Biochemist: What is the target here?

Structural biologist: A C-terminal domain of the FimD/PapC family from Escherichia coli, perhaps only one domain of the full protein. These proteins are outer-membrane ushers, which help assemble adhesive pili on the bacterial surface. The binder is a nanobody, a single antibody domain. Everything we say about its binding rests on computed structures and computed comparisons, not on measurements.

Biochemist: These are the two chains, each numbered sequentially from its first residue, so the nanobody numbers follow no antibody scheme.
Target: VNVGNKAIITLIQKNGEPVQFGSVVTLDSENSINSSIVADQGQVYMSGLPEEDTLIAQWGEEASQKCKTNYKLQNKTAKFSELTLQCQ
Starting nanobody: QVQLVESGGGLVQAGDSLRLSCAASGRTFGFALSGWFRQAPGKERERVASIRDSDGSTDYADSVKGRFTISRDNAKRTLYLQMNTLKPEDTAVYYCAALEIFFGAYWGQGTQVTVSS

Predicted complex (target, then binder):
Amino acid sequence: VNVGNKAIITLIQKNGEPVQFGSVVTLDSENSINSSIVADQGQVYMSGLPEEDTLIAQWGEEASQKCKTNYKLQNKTAKFSELTLQCQ
Amino acid sequence: QVQLVESGGGLVQAGDSLRLSCAASGRTFGFALSGWFRQAPGKERERVASIRDSDGSTDYADSVKGRFTISRDNAKRTLYLQMNTLKPEDTAVYYCAALEIFFGAYWGQGTQVTVSS
């Protein structure tokens, strides 16, 4: 019945700057076509999320142009979650 | 609610040019971002070029700077990618994408570009 969770996730790099506008975001643990794109201020809007997973943000092919962060959704009664995560 | 359809792909020789088009149908308000992304076999989908809606600024992957040009015709709701001086490493499925705040990214089904040496 549930099609997965929705979230607005703000991704902040280790240096304190938001993840770049236009970065592709995917999930690590699924053979998933679930992907999105980072908007301004590091915000990414996603749906179909499992309760927890690893997000991978990528803005280039070099290792320094990728980062990862784990998330775990806490509020199961909300229409969507808002999280701010450090992406390393 | 929004559909994106790419066209213009094909098989070409190194050094050739191609122009990709992406037509948007459905809701027609602006997007936060429109862009072209590509995925070669065994690789992750990567940004090729994008336009930020708020100020029209463009951004390009380093590997295509100076060779590819993204443009948009808002009246026709069409996004373009002019690809010049194509190289075999440009071979990929090219996806059009648009980002809508609160709804996330919409992706086209992709168009194959194959560049032979």
What does the site look like?

Structural biologist: Much of it is a greasy strip on the target's strands: Ile8, Val24, Ile37, Val38, Ala39 and Phe80, with Tyr45 nearby and Phe21 on a loop. Acidic residues are scattered around it: Asp40, Glu61 and Glu82. In the starting model, the nanobody covers Ile37 with Leu33 from CDR1, Leu99 and Ala105 from CDR3, and the framework residues Phe37 and Trp107. Arg52 in CDR2 reaches Asp40.

Biochemist: Let me begin with that arginine. Arg52 lies against target Phe21 and forms a salt bridge with target Asp40. R52Y swaps it for a neutral aromatic. Verdict on R52Y?

Structural biologist: Detrimental, and by a large margin in the prediction. The starting design remains the current lead. The model finds no reliable placement for Tyr52, so its contacts can't be read. A likely reason is charge: tyrosine can't replace the salt bridge to Asp40.

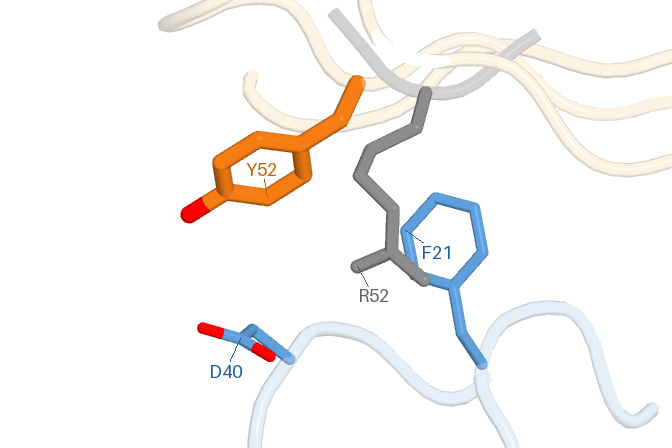
Close-up of R52Y, old side chain gray and new one orange, with target residues Phe21 and Asp40 in blue. Throughout, dashed lines are the polar contacts of just the one model drawn; the description keeps to bonds found in a majority of the models.

Biochemist: Next, a double mutant, L33F with A97W. Leu33, in CDR1, touches target Phe21 and Ile37; Ala97, in CDR3, only grazes Ile37. I would be grateful to learn whether this variant is expected to keep, gain or lose binding to the target.

Structural biologist: Likely to lose binding, heavily, so the lead is unchanged. Neither new aromatic is placed with confidence. Both are much bulkier than what they replace, and crowding is a fair guess, but the pair can't tell us which mutation is responsible.

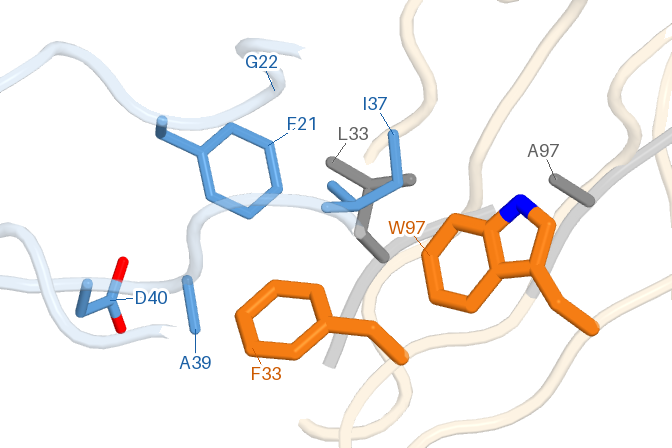
Close-up of L33F and A97W, with target residues Phe21, Gly22, Ile37, Ala39 and Asp40.

Biochemist: Now the tip of CDR3. Ile101 rests on target Tyr45, and Phe102 on target Ile8 and Tyr45. With I101P and F102W together, is the binder predicted to bind better or worse?

Structural biologist: Neither, it should be similar. The current lead stays as it was. Pro101 still meets Tyr45, while Trp102 keeps Ile8 and Tyr45 and adds Phe80. The larger aromatic surface of tryptophan may explain the extra contact, yet the pair shows no predicted benefit from it.

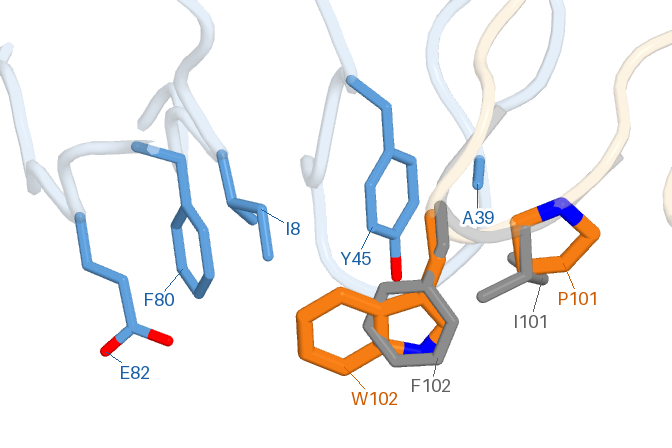
Close-up of I101P and F102W, with target residues Ile8, Ala39, Tyr45, Phe80 and Glu82.

Biochemist: Staying in CDR3, F102R and A105P are made together. Phe102 sits on target Ile8 and Tyr45, as before, and Ala105 on target Ser36 and Ile37. Verdict on F102R with A105P?

Structural biologist: Beneficial, according to the prediction, and this double mutant becomes the current lead. The contacts don't explain it: Arg102 keeps Ile8 but gives up Tyr45, Pro105 holds the same two residues as alanine did, and Leu33 loses Ile37. Proline stiffens a backbone, which might help the loop hold its shape, but the two mutations can't be credited separately.

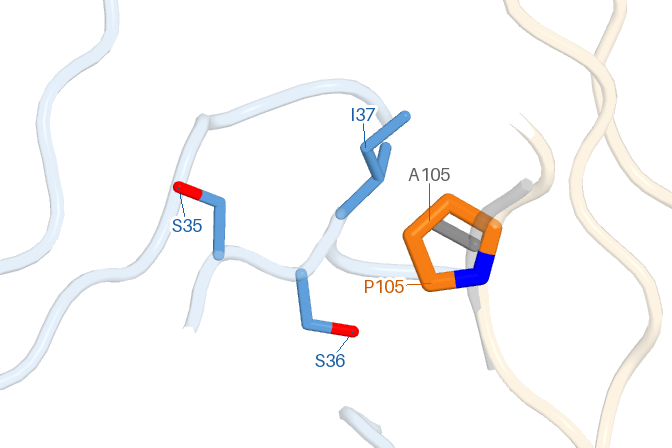
Close-up of A105P, with target residues Ser35, Ser36 and Ile37.

Biochemist: On that new lead, L33Q is paired with R52Y. Leu33 now touches only target Phe21; Arg52 still touches Phe21 and pairs with Asp40. I would be grateful to learn whether the L33Q and R52Y variant is expected to keep, gain or lose binding.

Structural biologist: Likely to lose binding, by a wide margin; the lead is kept. Neither Gln33 nor Tyr52 has a trustworthy position. Losing the positive charge opposite Asp40 probably hurts, as R52Y alone suggested. Gln33 puts a polar group in a greasy spot, but its own share can't be isolated.

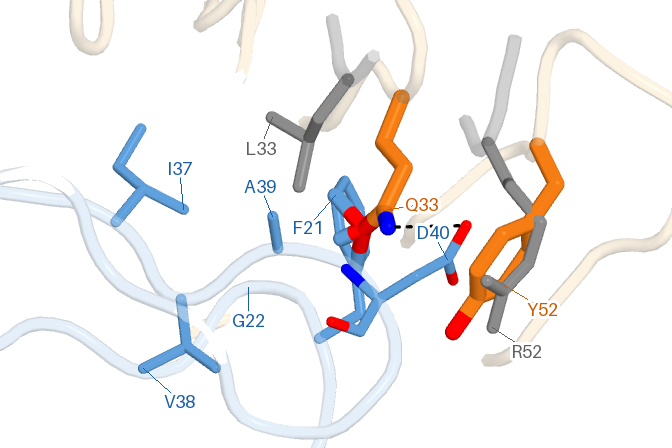
Close-up of L33Q and R52Y, with target residues Phe21, Gly22, Ile37, Val38, Ala39 and Asp40.

Biochemist: Then position 33 by itself. L33W replaces the leucine that lies on target Phe21 with a large aromatic. Would the binder be expected to bind better or worse after L33W?

Structural biologist: Worse, apparently, and much worse. The current lead stands. Trp33 can't be placed with confidence, so there are no contacts to interpret. Tryptophan is apolar enough for this spot, so its size is the likelier problem.

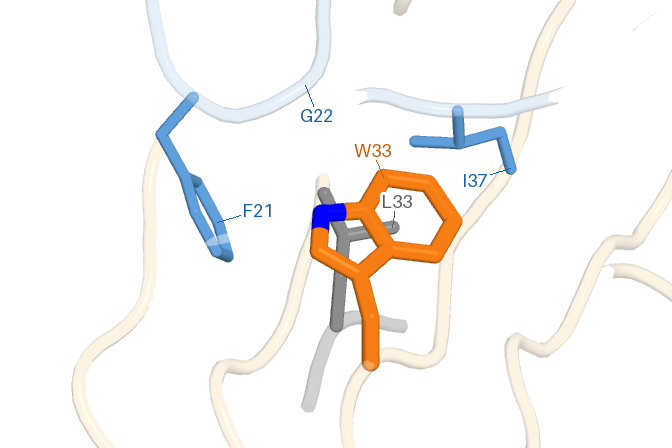
Close-up of L33W, with target residues Phe21, Gly22 and Ile37.

Biochemist: Leu99, in CDR3, covers target Ile37 and Ala39. L99Y keeps a sizeable side chain there but adds a ring and a hydroxyl. Verdict on L99Y?

Structural biologist: Detrimental, strongly so in the prediction, and the lead doesn't change. Yet Tyr99 keeps both contacts and its side chain gains a hydrogen bond to the backbone of Tyr45, while Leu33 regains Ile37. On contacts alone this looks like an improvement, so they don't explain the loss.

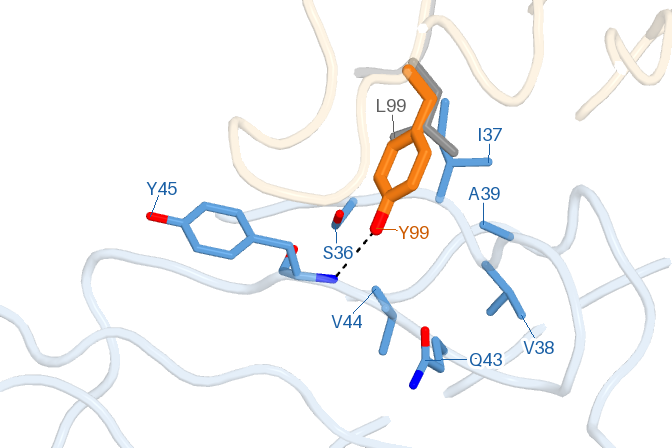
Close-up of L99Y, with target residues Ser36, Ile37, Val38, Ala39, Gln43, Val44 and Tyr45.

Biochemist: Another pair: L33F with P105K. Leu33 touches target Phe21, and Pro105 rests on target Ser36 and Ile37. I would be grateful to learn whether this variant is expected to keep, gain or lose binding.

Structural biologist: Likely to lose binding, though less drastically than the L33W mutant. The lead is retained. Phe33 now reaches Phe21, Gly22 and Ile37. Lys105 hydrogen-bonds to Asn34 and to the backbone of Ser35 and lies along Ser35 and Ser36, but no longer covers Ile37. Elsewhere, Leu99 also leaves Ile37, and Arg47 drops its hydrogen bond to the backbone of Phe21. Trading apolar cover of Ile37 for a charged chain may be part of the cost, but the mutations were made together.

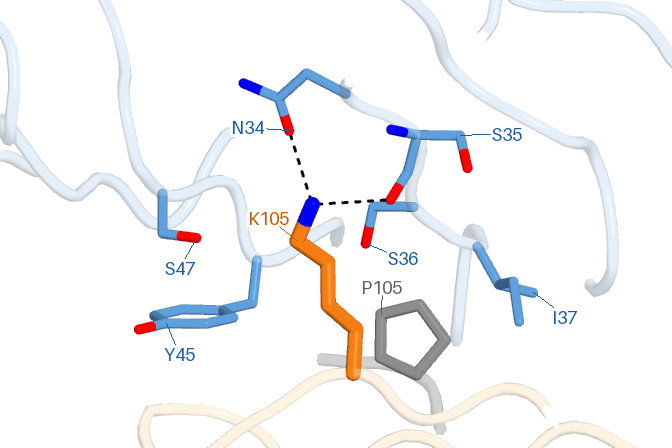
Close-up of P105K, with target residues Asn34, Ser35, Ser36, Ile37, Tyr45 and Ser47.

Biochemist: Phe103, in CDR3, makes only marginal contact with target Tyr45. F103V trims it to a small apolar side chain. Is the binder predicted to bind better or worse after F103V?

Structural biologist: Better. F103V joins F102R and A105P in the current lead. Val103 has the same marginal contact with Tyr45, so the gain doesn't come from a new contact of its own. Leu33 does regain Ile37. Perhaps the smaller side chain lets the loop settle more easily, but that is an inference.

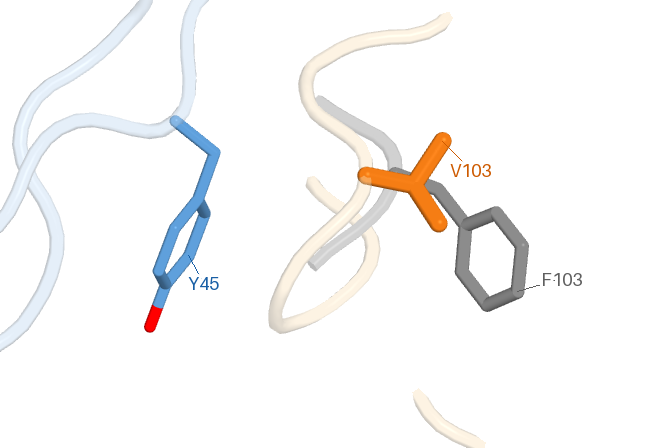
Close-up of F103V, with target residue Tyr45.

Biochemist: What about returning position 102 to phenylalanine on this lead? Arg102 currently lies on target Ile8. Verdict on R102F?

Structural biologist: Neutral, as predicted, so arginine stays in the lead. Phe102 touches Ile8 and recovers Tyr45. Both side chains can offer apolar surface to Ile8, arginine through its carbon chain, which may be why the swap matters so little here.

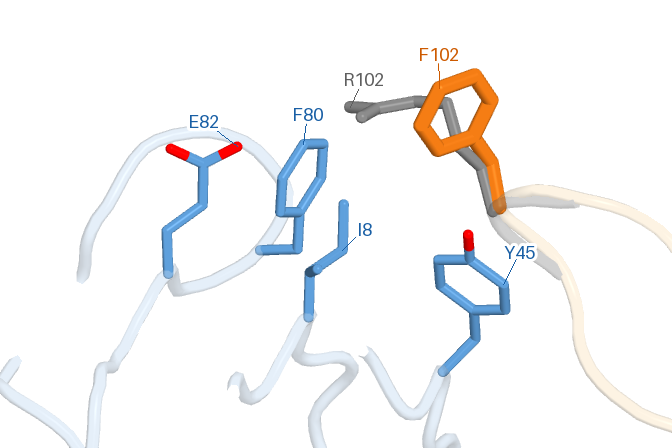
Close-up of R102F, with target residues Ile8, Tyr45, Phe80 and Glu82.

Biochemist: Now two mutations in different loops: A32I in CDR1 and I101F in CDR3. Ala32 is only just within reach of target Phe21, and Ile101 is at the edge of target Tyr45. I would be grateful to learn whether the A32I and I101F variant is expected to keep, gain or lose binding.

Structural biologist: Likely to gain binding. Both mutations enter the current lead. Ile32 now rests on Ala39, Phe101 stays at the margin of Tyr45, and Arg102 picks up Tyr45. A larger apolar side chain beside Ala39 is a plausible source of the gain, though the pair doesn't prove it.

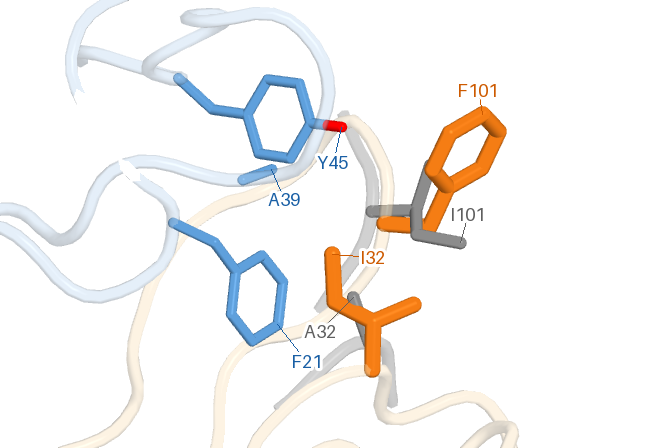
Close-up of A32I and I101F, with target residues Phe21, Ala39 and Tyr45.

Biochemist: On that lead, E100N is combined with P105S. Glu100 has a fleeting contact with target Tyr45; Pro105 covers target Ser36 and Ile37. Would this pair be expected to bind better or worse?

Structural biologist: Worse, apparently, by a large margin, and the lead is unchanged. Asn100 has no lasting contact. Ser105 still touches Ile37 and its side chain hydrogen-bonds to that residue's backbone, but Ile32 loses Ala39 and Arg102 loses both Ile8 and Tyr45. Giving up proline's stiffness could have loosened the loop, but E100N may be equally to blame.

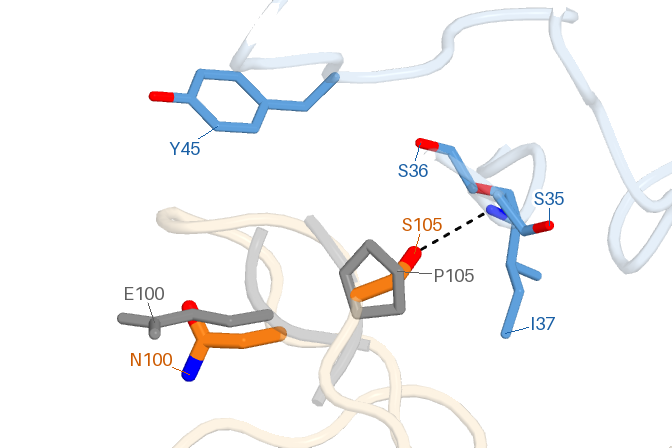
Close-up of E100N and P105S, with target residues Ser35, Ser36, Ile37 and Tyr45.

Biochemist: Back to CDR1. Leu33 again touches target Phe21 and Ile37, and L33H makes it a polar ring. Verdict on L33H?

Structural biologist: Detrimental, and severely so in the prediction; leucine stays in the lead. His33 keeps Phe21 but loses Ile37. A more polar side chain is probably a poor match for this greasy patch.

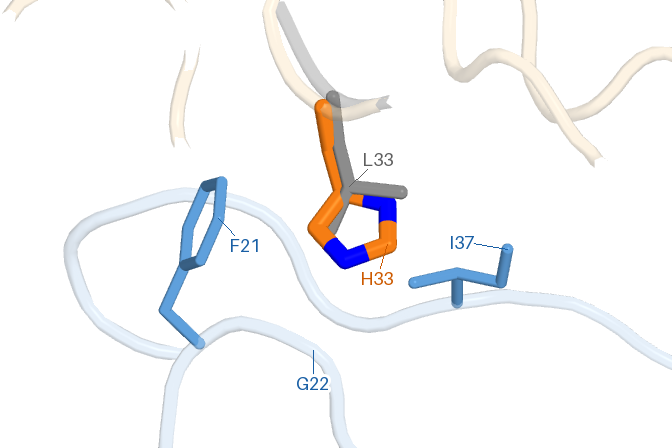
Close-up of L33H, with target residues Phe21, Gly22 and Ile37.

Biochemist: Two residues away from the contact surface next: F29D in CDR1 and D53S in CDR2. Neither Phe29 nor Asp53 has a steady target contact. I would be grateful to learn whether the double mutant is expected to keep, gain or lose binding.

Structural biologist: Likely to keep it. The current lead carries on without these mutations. Asp29 and Ser53 also lack steady contacts, which fits the small effect. Leu99 gains Tyr45, with no predicted benefit.

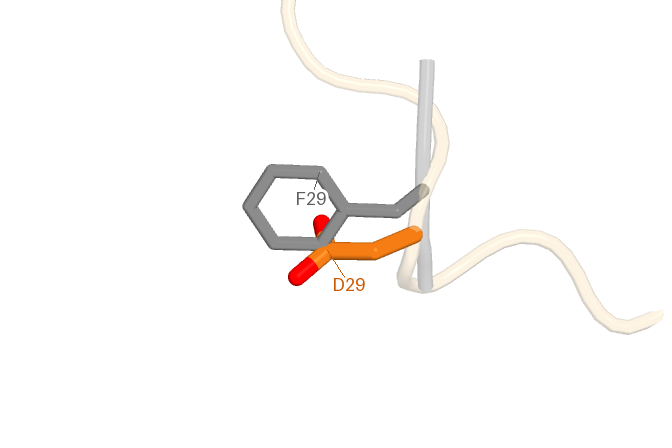
Close-up of F29D, with no target residue near enough to be drawn.

Biochemist: And F29D alone, exchanging an apolar ring for an acid? Is it predicted to bind better or worse?

Structural biologist: Neither, it should be similar, and the lead is the same. Asp29 makes no steady contact, just like Phe29, so the interface has little reason to notice the change.

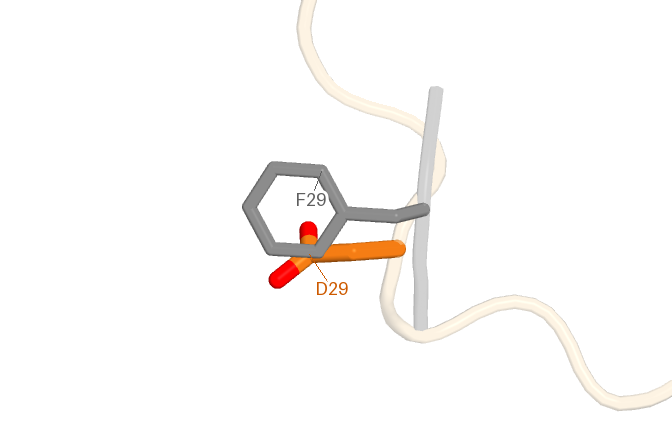
Close-up of F29D as a single mutation, with no target residue near enough to be drawn.

Biochemist: Then D53S alone, which removes a negative charge from CDR2. Verdict on D53S?

Structural biologist: Neutral, on the prediction, and Asp53 is kept. Neither residue steadily touches the target, so losing the charge there appears to matter little.

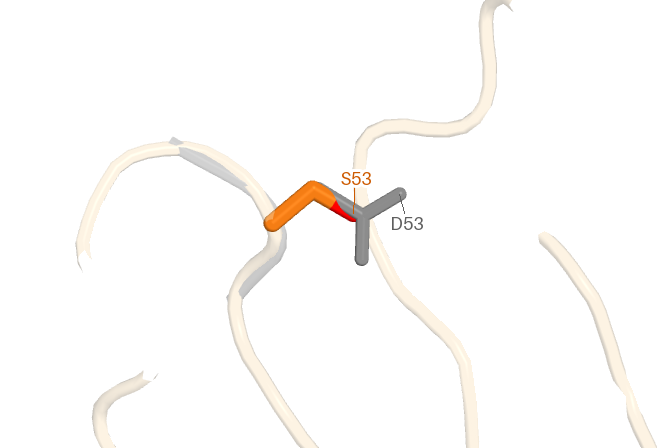
Close-up of D53S, with no target residue near enough to be drawn.

Biochemist: So which design finishes as the overall best?

Structural biologist: The lead carrying A32I, I101F, F102R, F103V and A105P. It is predicted to be far better than the starting design, with a confidently modelled interface. Arg102 now touches Ile8 and Tyr45 and forms a salt bridge with Glu82.
Final nanobody: QVQLVESGGGLVQAGDSLRLSCAASGRTFGFILSGWFRQAPGKERERVASIRDSDGSTDYADSVKGRFTISRDNAKRTLYLQMNTLKPEDTAVYYCAALEFRVGPYWGQGTQVTVSS

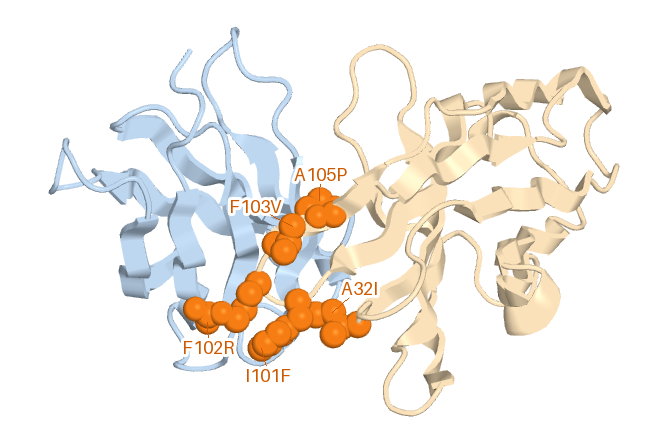
The whole final complex, target pale blue and nanobody pale orange, with the side chains that differ from the start as orange spheres.

Biochemist: What, then, does this target want from a binder?

Structural biologist: The predictions favor a compact, apolar core over Ile37, flanked by positive charge. At position 33, keep leucine: tryptophan and histidine each fail alone, and phenylalanine and glutamine appear only in losing pairs. At 99, keep leucine too, since tyrosine fails despite good-looking contacts. At 52, keep arginine for Asp40.

Position 105 favors proline over Ser36 and Ile37, with some doubt, because every change there came with another. Position 102 is tolerant: arginine and phenylalanine score alike on a later lead, though arginine can also reach Glu82. Valine at 103 is a clear predicted gain over phenylalanine. Isoleucine at 32 and phenylalanine at 101 help as a pair, with their shares unknown.

Phe37 and Trp107 also cover Ile37 but were never varied, so keeping them is simply prudent. Glu46 sits near the like-charged Glu61, an untested place to look for improvement. Positions 29 and 53 have room for change. Avoid polar or oversized side chains at 33, avoid losing the charge at 52, and don't trust an added contact by itself: L99Y gains a hydrogen bond and is still predicted to bind far worse.